# Reading a minibinder's interface with ribosomal protein uS15

The starting design is a 71-residue minibinder that rests its first and third helices, plus a loop near its N-terminus, against a largely helical surface of bacterial small ribosomal subunit protein uS15. All structures and binding outcomes here are computed predictions, and none comes from an assay.

Target sequence: MSLTKEFKADVIKQFGASEKNTGKSEVQVALYTRRISDLTGHLQLHPKDKHSRRGLLMLVAKRKKMLNYVKNIDIDRYRKVIAELDLRK

Starting binder: EIHVEFGEIDEEEYELFLKMFDIYMENPGIDEKEMKRVLEERGVEASERRFKKVYYLFDAVMEIYRAFQNQ

Backbone model:
């Protein structure tokens, strides 16, 4: 539980001007990325968990939507978040 | 370049994804052409648009899945 709060603070600091910049699209992408990682780890142990499979697809789709938004408004911000999170097309 | 509308995934798209996931687990080396062929052989019907949308998301999921295993 406390790890999740600390992770959120670190992500906000990395991509925002302050820890309170939670609305910035890059922050949302990073949070989706962490949730995707956690759920992917769960699915390694429980590959037939259909609820988790659906959740993973939903998270990936939401992250891609947010990334497309960032790309459309500011390509430099898009490139930065891709590089920082090691995301690929 | 694929233009894909994300954020709203209907029930048929979830089911298609689940089938792709199952097929991948049976054959982890499968590519897009082979995935389409296997789905067709199993009687799974999807429009080209729907297949491309779901496969694009599926491919992104599997890239993450494989990277997690290699950590």
């Amino acid at each position: 539980m406390s790890l999740t709060k600390e992770f959120k603070a670190d992500v906000i600091k990395q991509f925002g001007a302050s820890e309170k910049n939670t609305g910035k699209s890059e922050v949302q992408v990073a949070l989706y990325t962490r949730r995707i990682s956690d759920l992917t780890g769960h699915l390694q142990l429980h590959p037939k968990d259909k609820h988790s499979r659906r959740g993973l697809l939903m998270l990936v789709a939401k992250r891609k939507k947010m990334l497309n938004y960032v790309k459309n408004i500011d390509i430099d911000r898009y490139r930065k978040v891709i590089a920082e999170l090691d995301l690929r097309k | 370049e694929i233009h894909v509308e994300f954020g709203e995934i209907d029930e048929e798209e979830y089911e298609l994804f689940l089938k792709m996931f199952d097929i991948y687990m049976e054959n982890p080396g499968i590519d897009e052409k082979e995935m389409k062929r296997v789905l067709e052989e199993r009687g799974v019907e999807a429009s080209e648009r729907r297949f491309k949308k779901v496969y694009y998301l599926f491919d992104a999921v599997m890239e993450i899945y494989r990277a997690f295993q290699n950590q």

On binder helix 1, Tyr14, Phe17, Leu18 and Phe21 cover the target's Arg53, Arg54 and Leu57, while binder Asp22 forms a salt bridge with that same Arg53. Helix 3 runs from target Lys64, past Val60 and Leu56, to the stretch between Ile36 and Gln44. The binder's loop residues Phe6 and Ile9 lean on target Ala61.

Each variant is built on and compared with the baseline, meaning the best design so far.

## The edge near target Gln44 and Pro47

With Y65H, binding to the target drops sharply, per the model. Binder Tyr65, on helix 3, lies against target Thr40, Leu43 and Gln44, with a backbone hydrogen bond to Gln44. The histidine variant cannot be placed reliably, but a smaller, more polar ring probably covers this patch less well. Tyrosine stays.

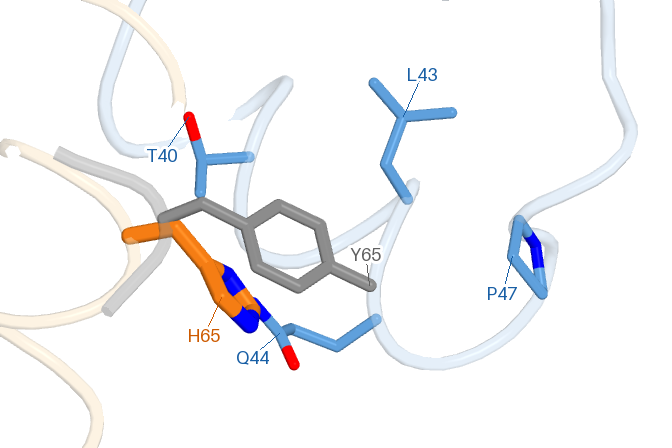
Y65H overlaid on the baseline pose by target Thr40, Leu43, Gln44 and Pro47, with the old side chain gray, the new one orange and target residues blue. Only one of the repeated predictions is pictured each time, with dashes for its possible hydrogen bonds; only those that persist from model to model count as bonds in the text.

The M25L variant is predicted to be a stronger binder than the baseline. Met25, on binder helix 1, has no consistent partner, whereas leucine meets Pro47 in a target loop. A branched, less flexible side chain may settle more readily against the nonpolar proline ring. M25L joins the baseline.

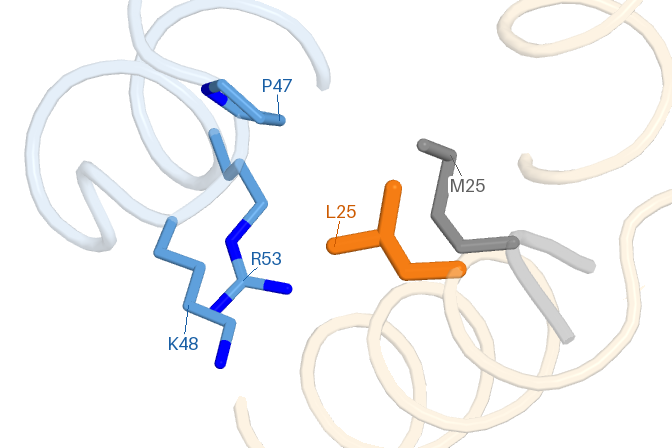
M25L beside target Pro47, Lys48 and Arg53.

## Helix 1 against target Arg53 and Leu57

Following D22N, the complex shows severely impaired binding in the model. Asparagine is about the size of binder Asp22 but lacks the charge that pairs it with target Arg53. No dependable pose emerges, and losing the salt bridge is the likeliest cause. The aspartate is kept.

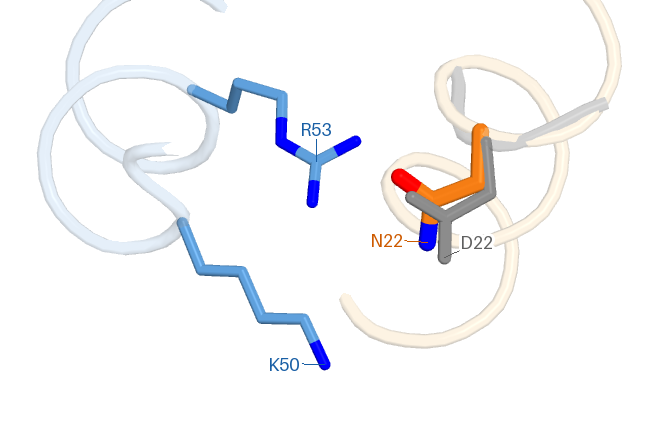
D22N overlaid on the baseline pose, with target Lys50 and Arg53.

With Y14W, computed binding falls steeply, so the baseline stands. Binder Tyr14 sits against target Arg54 and Leu57. Tryptophan's larger ring system may not fit between them, although the variant's placement is too uncertain to confirm a clash.

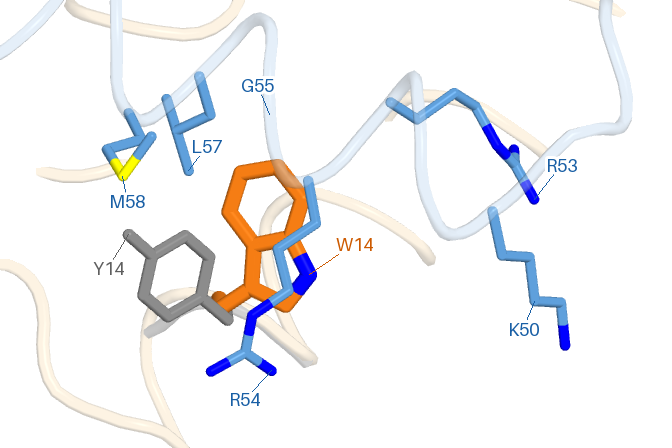
Y14W on the baseline pose, near target Arg53, Arg54, Leu57 and Met58.

The G7S+Y14F variant is predicted to bind far more weakly than the baseline. Gly7, in the binder loop, only grazes target Ala61 and Lys65, but serine could restrict the backbone there. Phenylalanine keeps the ring that faced target Arg54 and Leu57 while removing its hydroxyl. With no trustworthy pose and neither mutation tested alone, the blame cannot be assigned. Both are dropped.

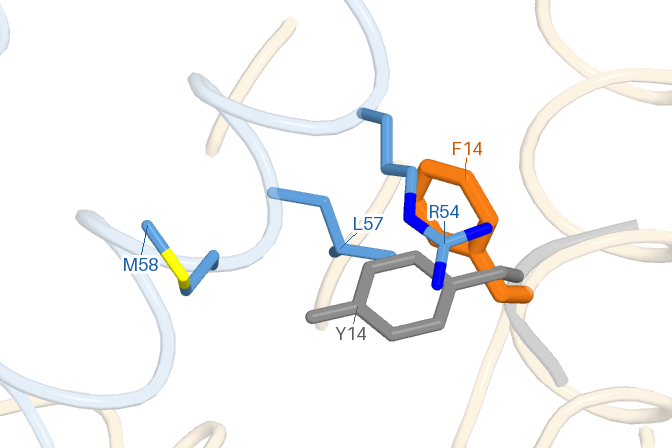
Y14F superimposed on the baseline pose by target Arg54, Leu57 and Met58.

Following F17W, modelled binding is greatly impaired. Binder Phe17 lies against target Arg53 and Leu57, where a flat ring suits both arginine's long side chain and the nonpolar leucine. Tryptophan yields no well-defined complex, perhaps because its bulk disturbs that fit. Phenylalanine remains.

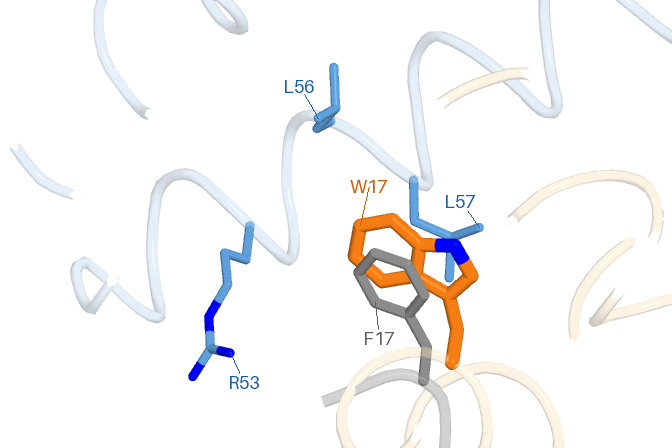
F17W with target Arg53, Leu56 and Leu57.

## Both helices, from target Thr40 to Val60

With Y65W, binding to the target rises, per the model. Tryptophan keeps binder Tyr65's contacts with target Leu43 and Gln44, although the backbone hydrogen bond disappears and binder Phe68 loses touch with target Ser37. Those changes do not explain the gain. A broader ring may simply cover the patch better, which would also fit the histidine result. The baseline now carries M25L+Y65W.

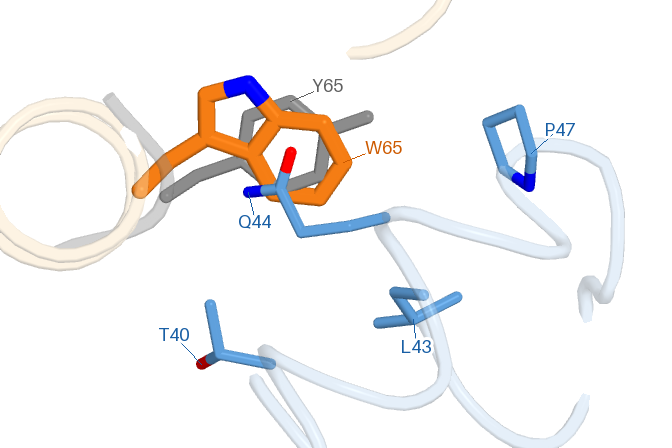
Y65W beside target Thr40, Leu43, Gln44 and Pro47.

The F17W variant of this updated baseline is again a much weaker predicted binder and is set aside. This time there is a pose to read: binder Trp17 still touches target Leu57, but trades packing against Arg53 for a hydrogen bond to its backbone. Elsewhere, binder Asp59 and Glu63 reach target Arg88, and binder Leu57 meets target Val60. Meanwhile, binder Leu18 and Val61 lose target Lys50 and Leu57, respectively. The larger ring seems to shift the binder, and the new contacts evidently do not compensate.

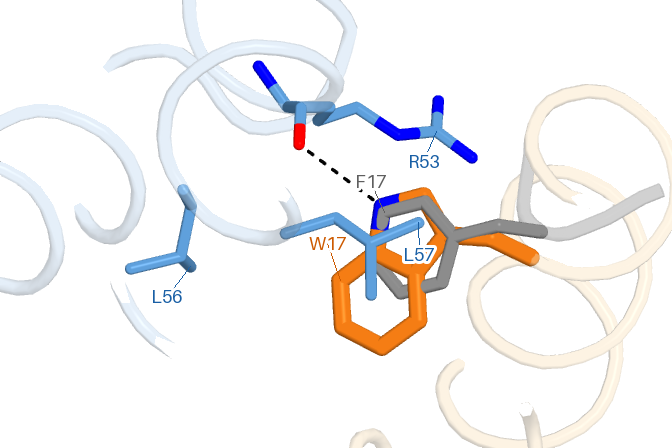
F17W in the Trp65 background, with target Arg53, Leu56 and Leu57.

Following D22W, computed binding is far poorer, and the baseline holds. A bulky neutral ring cannot replace the salt bridge from binder Asp22 to target Arg53. The bound arrangement is uncertain, but, as with asparagine, the missing charge is a plausible cause.

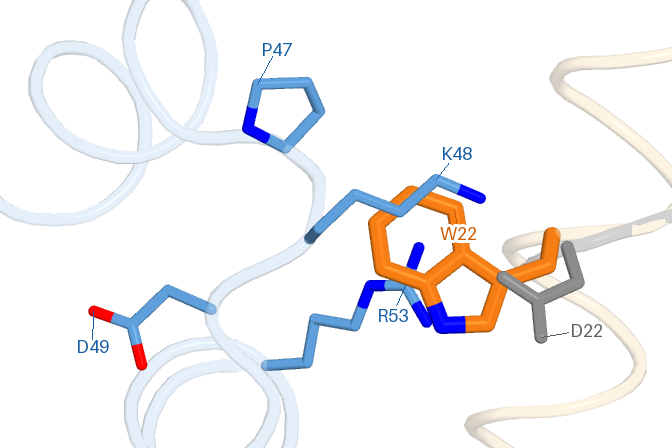
D22W overlaid on the baseline pose near target Pro47, Lys48, Asp49 and Arg53.

With L25F, predicted binding drops heavily. In this baseline, binder Leu25 only brushes target Pro47 and Arg53, and the variant has no reliable placement, so contacts explain little. The site may accommodate a compact aliphatic group more easily than a rigid ring. Leucine stays.

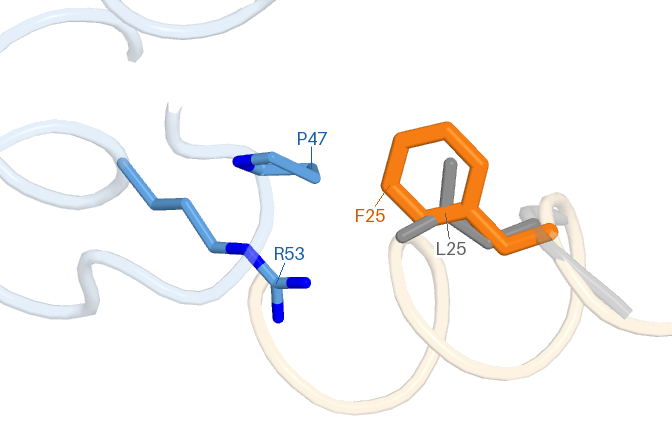
L25F next to target Pro47 and Arg53.

The W65Y+F68A variant is expected to be a weaker binder than the baseline and is not kept. Binder Tyr65 holds target Leu43 and Gln44 and regains the backbone hydrogen bond. Binder Ala68 retains target Gln44 but no longer reaches Thr40 or Gly41. Undoing Y65W probably accounts for some of the loss, and the cost of alanine alone is unknown.

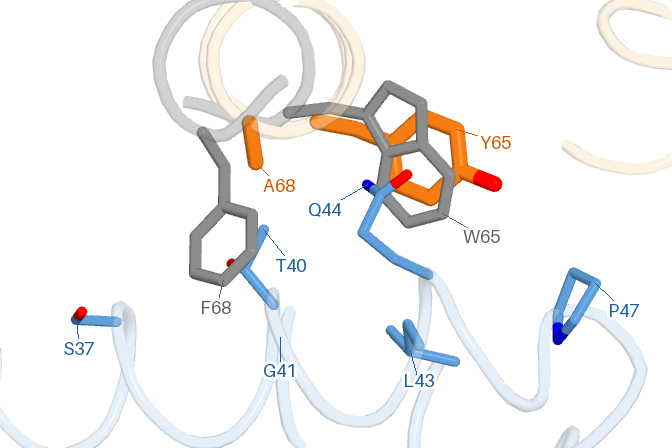
W65Y+F68A along target Ser37, Thr40, Gly41, Leu43 and Gln44.

Following V61L, the modelled complex binds much less well. Binder Val61, on helix 3, nestles among target Leu56, Leu57 and Val60. Leucine is also hydrophobic, so its extra length or different branching is the likely problem, though no firm pose shows this. Valine is retained.

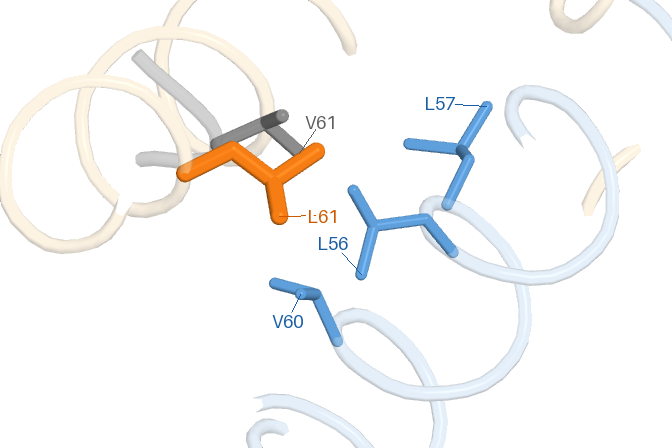
V61L on the baseline pose, among target Leu56, Leu57 and Val60.

With F68E, binding falls a long way in the prediction, leaving the baseline unchanged. Binder Phe68 covers target Thr40, Gly41 and Gln44, where glycine leaves room for a ring to approach the helix. The variant cannot be positioned with confidence, but glutamate presumably sacrifices that cover and brings a charge those neutral residues cannot balance.

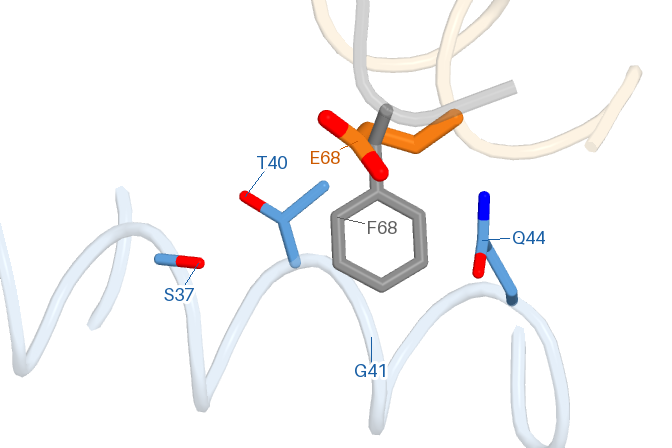
F68E facing target Ser37, Thr40, Gly41 and Gln44.

## The binder's loops and helix 1

The F6L variant is a stronger binder than the baseline, according to the model. Leucine touches target Lys64 just as binder Phe6 does in this baseline, and the distant binder Trp65 gains a backbone hydrogen bond to target Gln44. Local contacts offer no clear explanation, though a smaller loop residue might let the binder seat differently. F6L is carried forward.

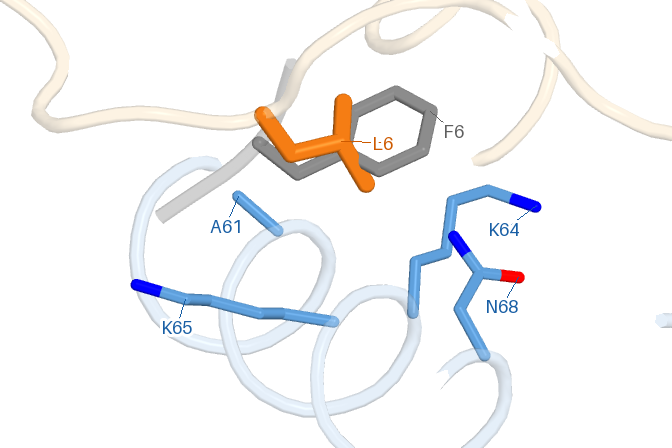
F6L near target Ala61, Lys64, Lys65 and Asn68.

Following E13F+E45K, the complex shows improved predicted binding. On binder helix 1, Glu13 has no lasting contact, whereas Phe13 reaches target Leu57. Binder loop position 45 makes no stable contact as either residue. Binder Leu6 also moves from target Lys64 to Ala61 and Lys62, binder Ile9 moves from target Leu57 to Met58, and binder Trp65 loses its backbone hydrogen bond. Added nonpolar cover on target Leu57 is an appealing explanation, but the charge changes could matter too, and neither mutation is tested alone. Both enter the baseline.

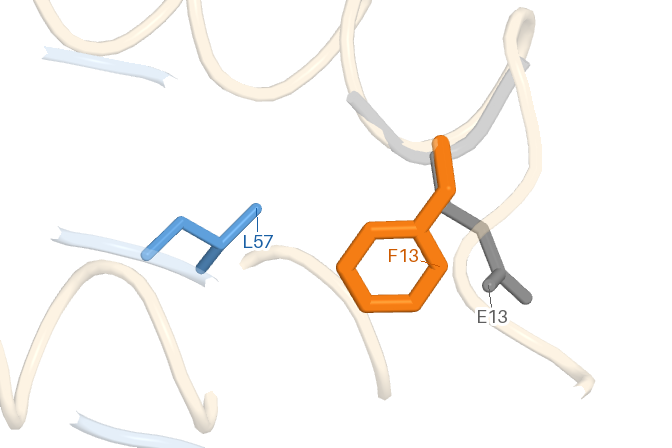
E13F beside target Leu57.

With D22W on this background, computed binding again plunges, and the mutation is rejected. Binder Asp22 now pairs with target Lys48 as well as Arg53. Tryptophan gives no credible pose, reinforcing the inference that this basic patch calls for a negative charge.

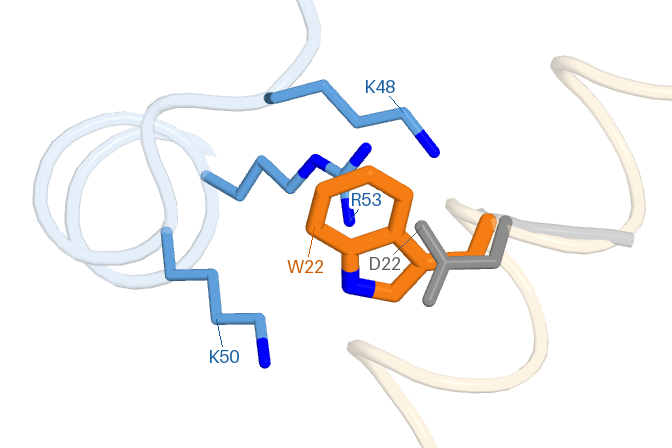
D22W overlaid on the baseline pose by target Lys48, Lys50 and Arg53.

The F21W variant is about level with the baseline in predicted binding. Tryptophan preserves binder Phe21's contact with target Arg53 and extends to target Leu56, while binder Gln69 loses a hydrogen bond to target Gln44. The gain and loss may offset each other. The baseline keeps phenylalanine.

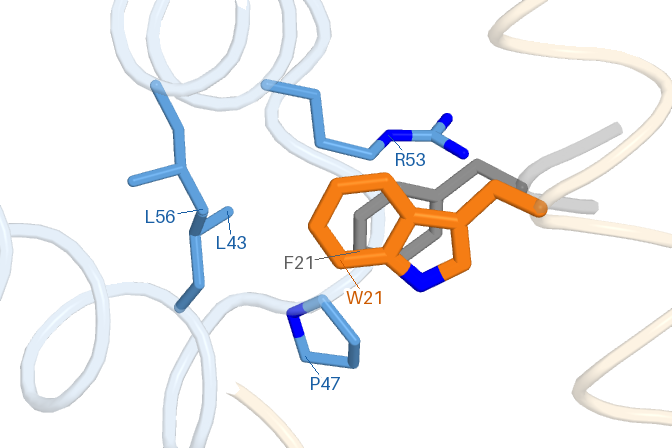
F21W with target Leu43, Pro47, Arg53 and Leu56.

## The whole interface

The best design carries F6L+E13F+M25L+E45K+Y65W. It is predicted to bind far better than the start, and its interface is modelled with confidence.

Its sequence: EIHVELGEIDEEFYELFLKMFDIYLENPGIDEKEMKRVLEERGVKASERRFKKVYYLFDAVMEIWRAFQNQ

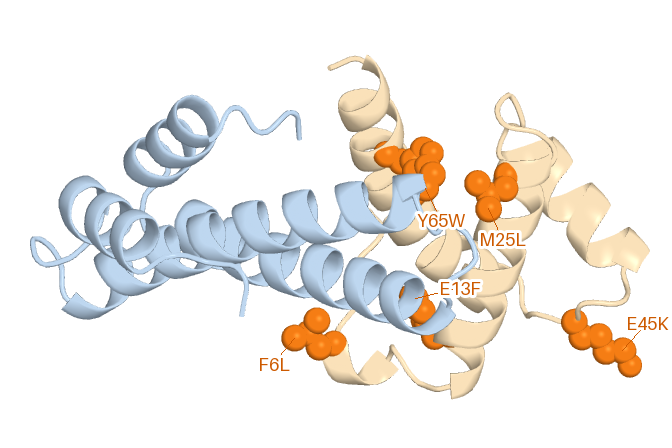
The whole complex, with the target pale blue, the binder pale orange and the side chains changed by F6L+E13F+M25L+E45K+Y65W as orange spheres.

Against uS15, the predictions favor closely fitted packing around target Arg53 and Leu57, supplied by binder Tyr14, Phe17 and a compact Val61. They also favor a negative charge at binder position 22, facing target Lys48 and Arg53. The target's Thr40 to Gln44 stretch appears to suit broad aromatic faces, with tryptophan preferred at binder position 65 and phenylalanine retained at 68.

Toward the edges, leucine is the best residue tried at binder positions 6 and 25, and position 21 accepts either phenylalanine or tryptophan. Binder Phe13 and Lys45 are supported only as a pair. Salt bridges from binder Glu11 to target Arg54 and from binder Glu63 to target Lys89 appear in the model, but no variant tests them.

The predictions argue against neutralizing binder Asp22, adding bulk at 14, 17 or 61, or placing phenylalanine at 25, histidine at 65 or glutamate at 68.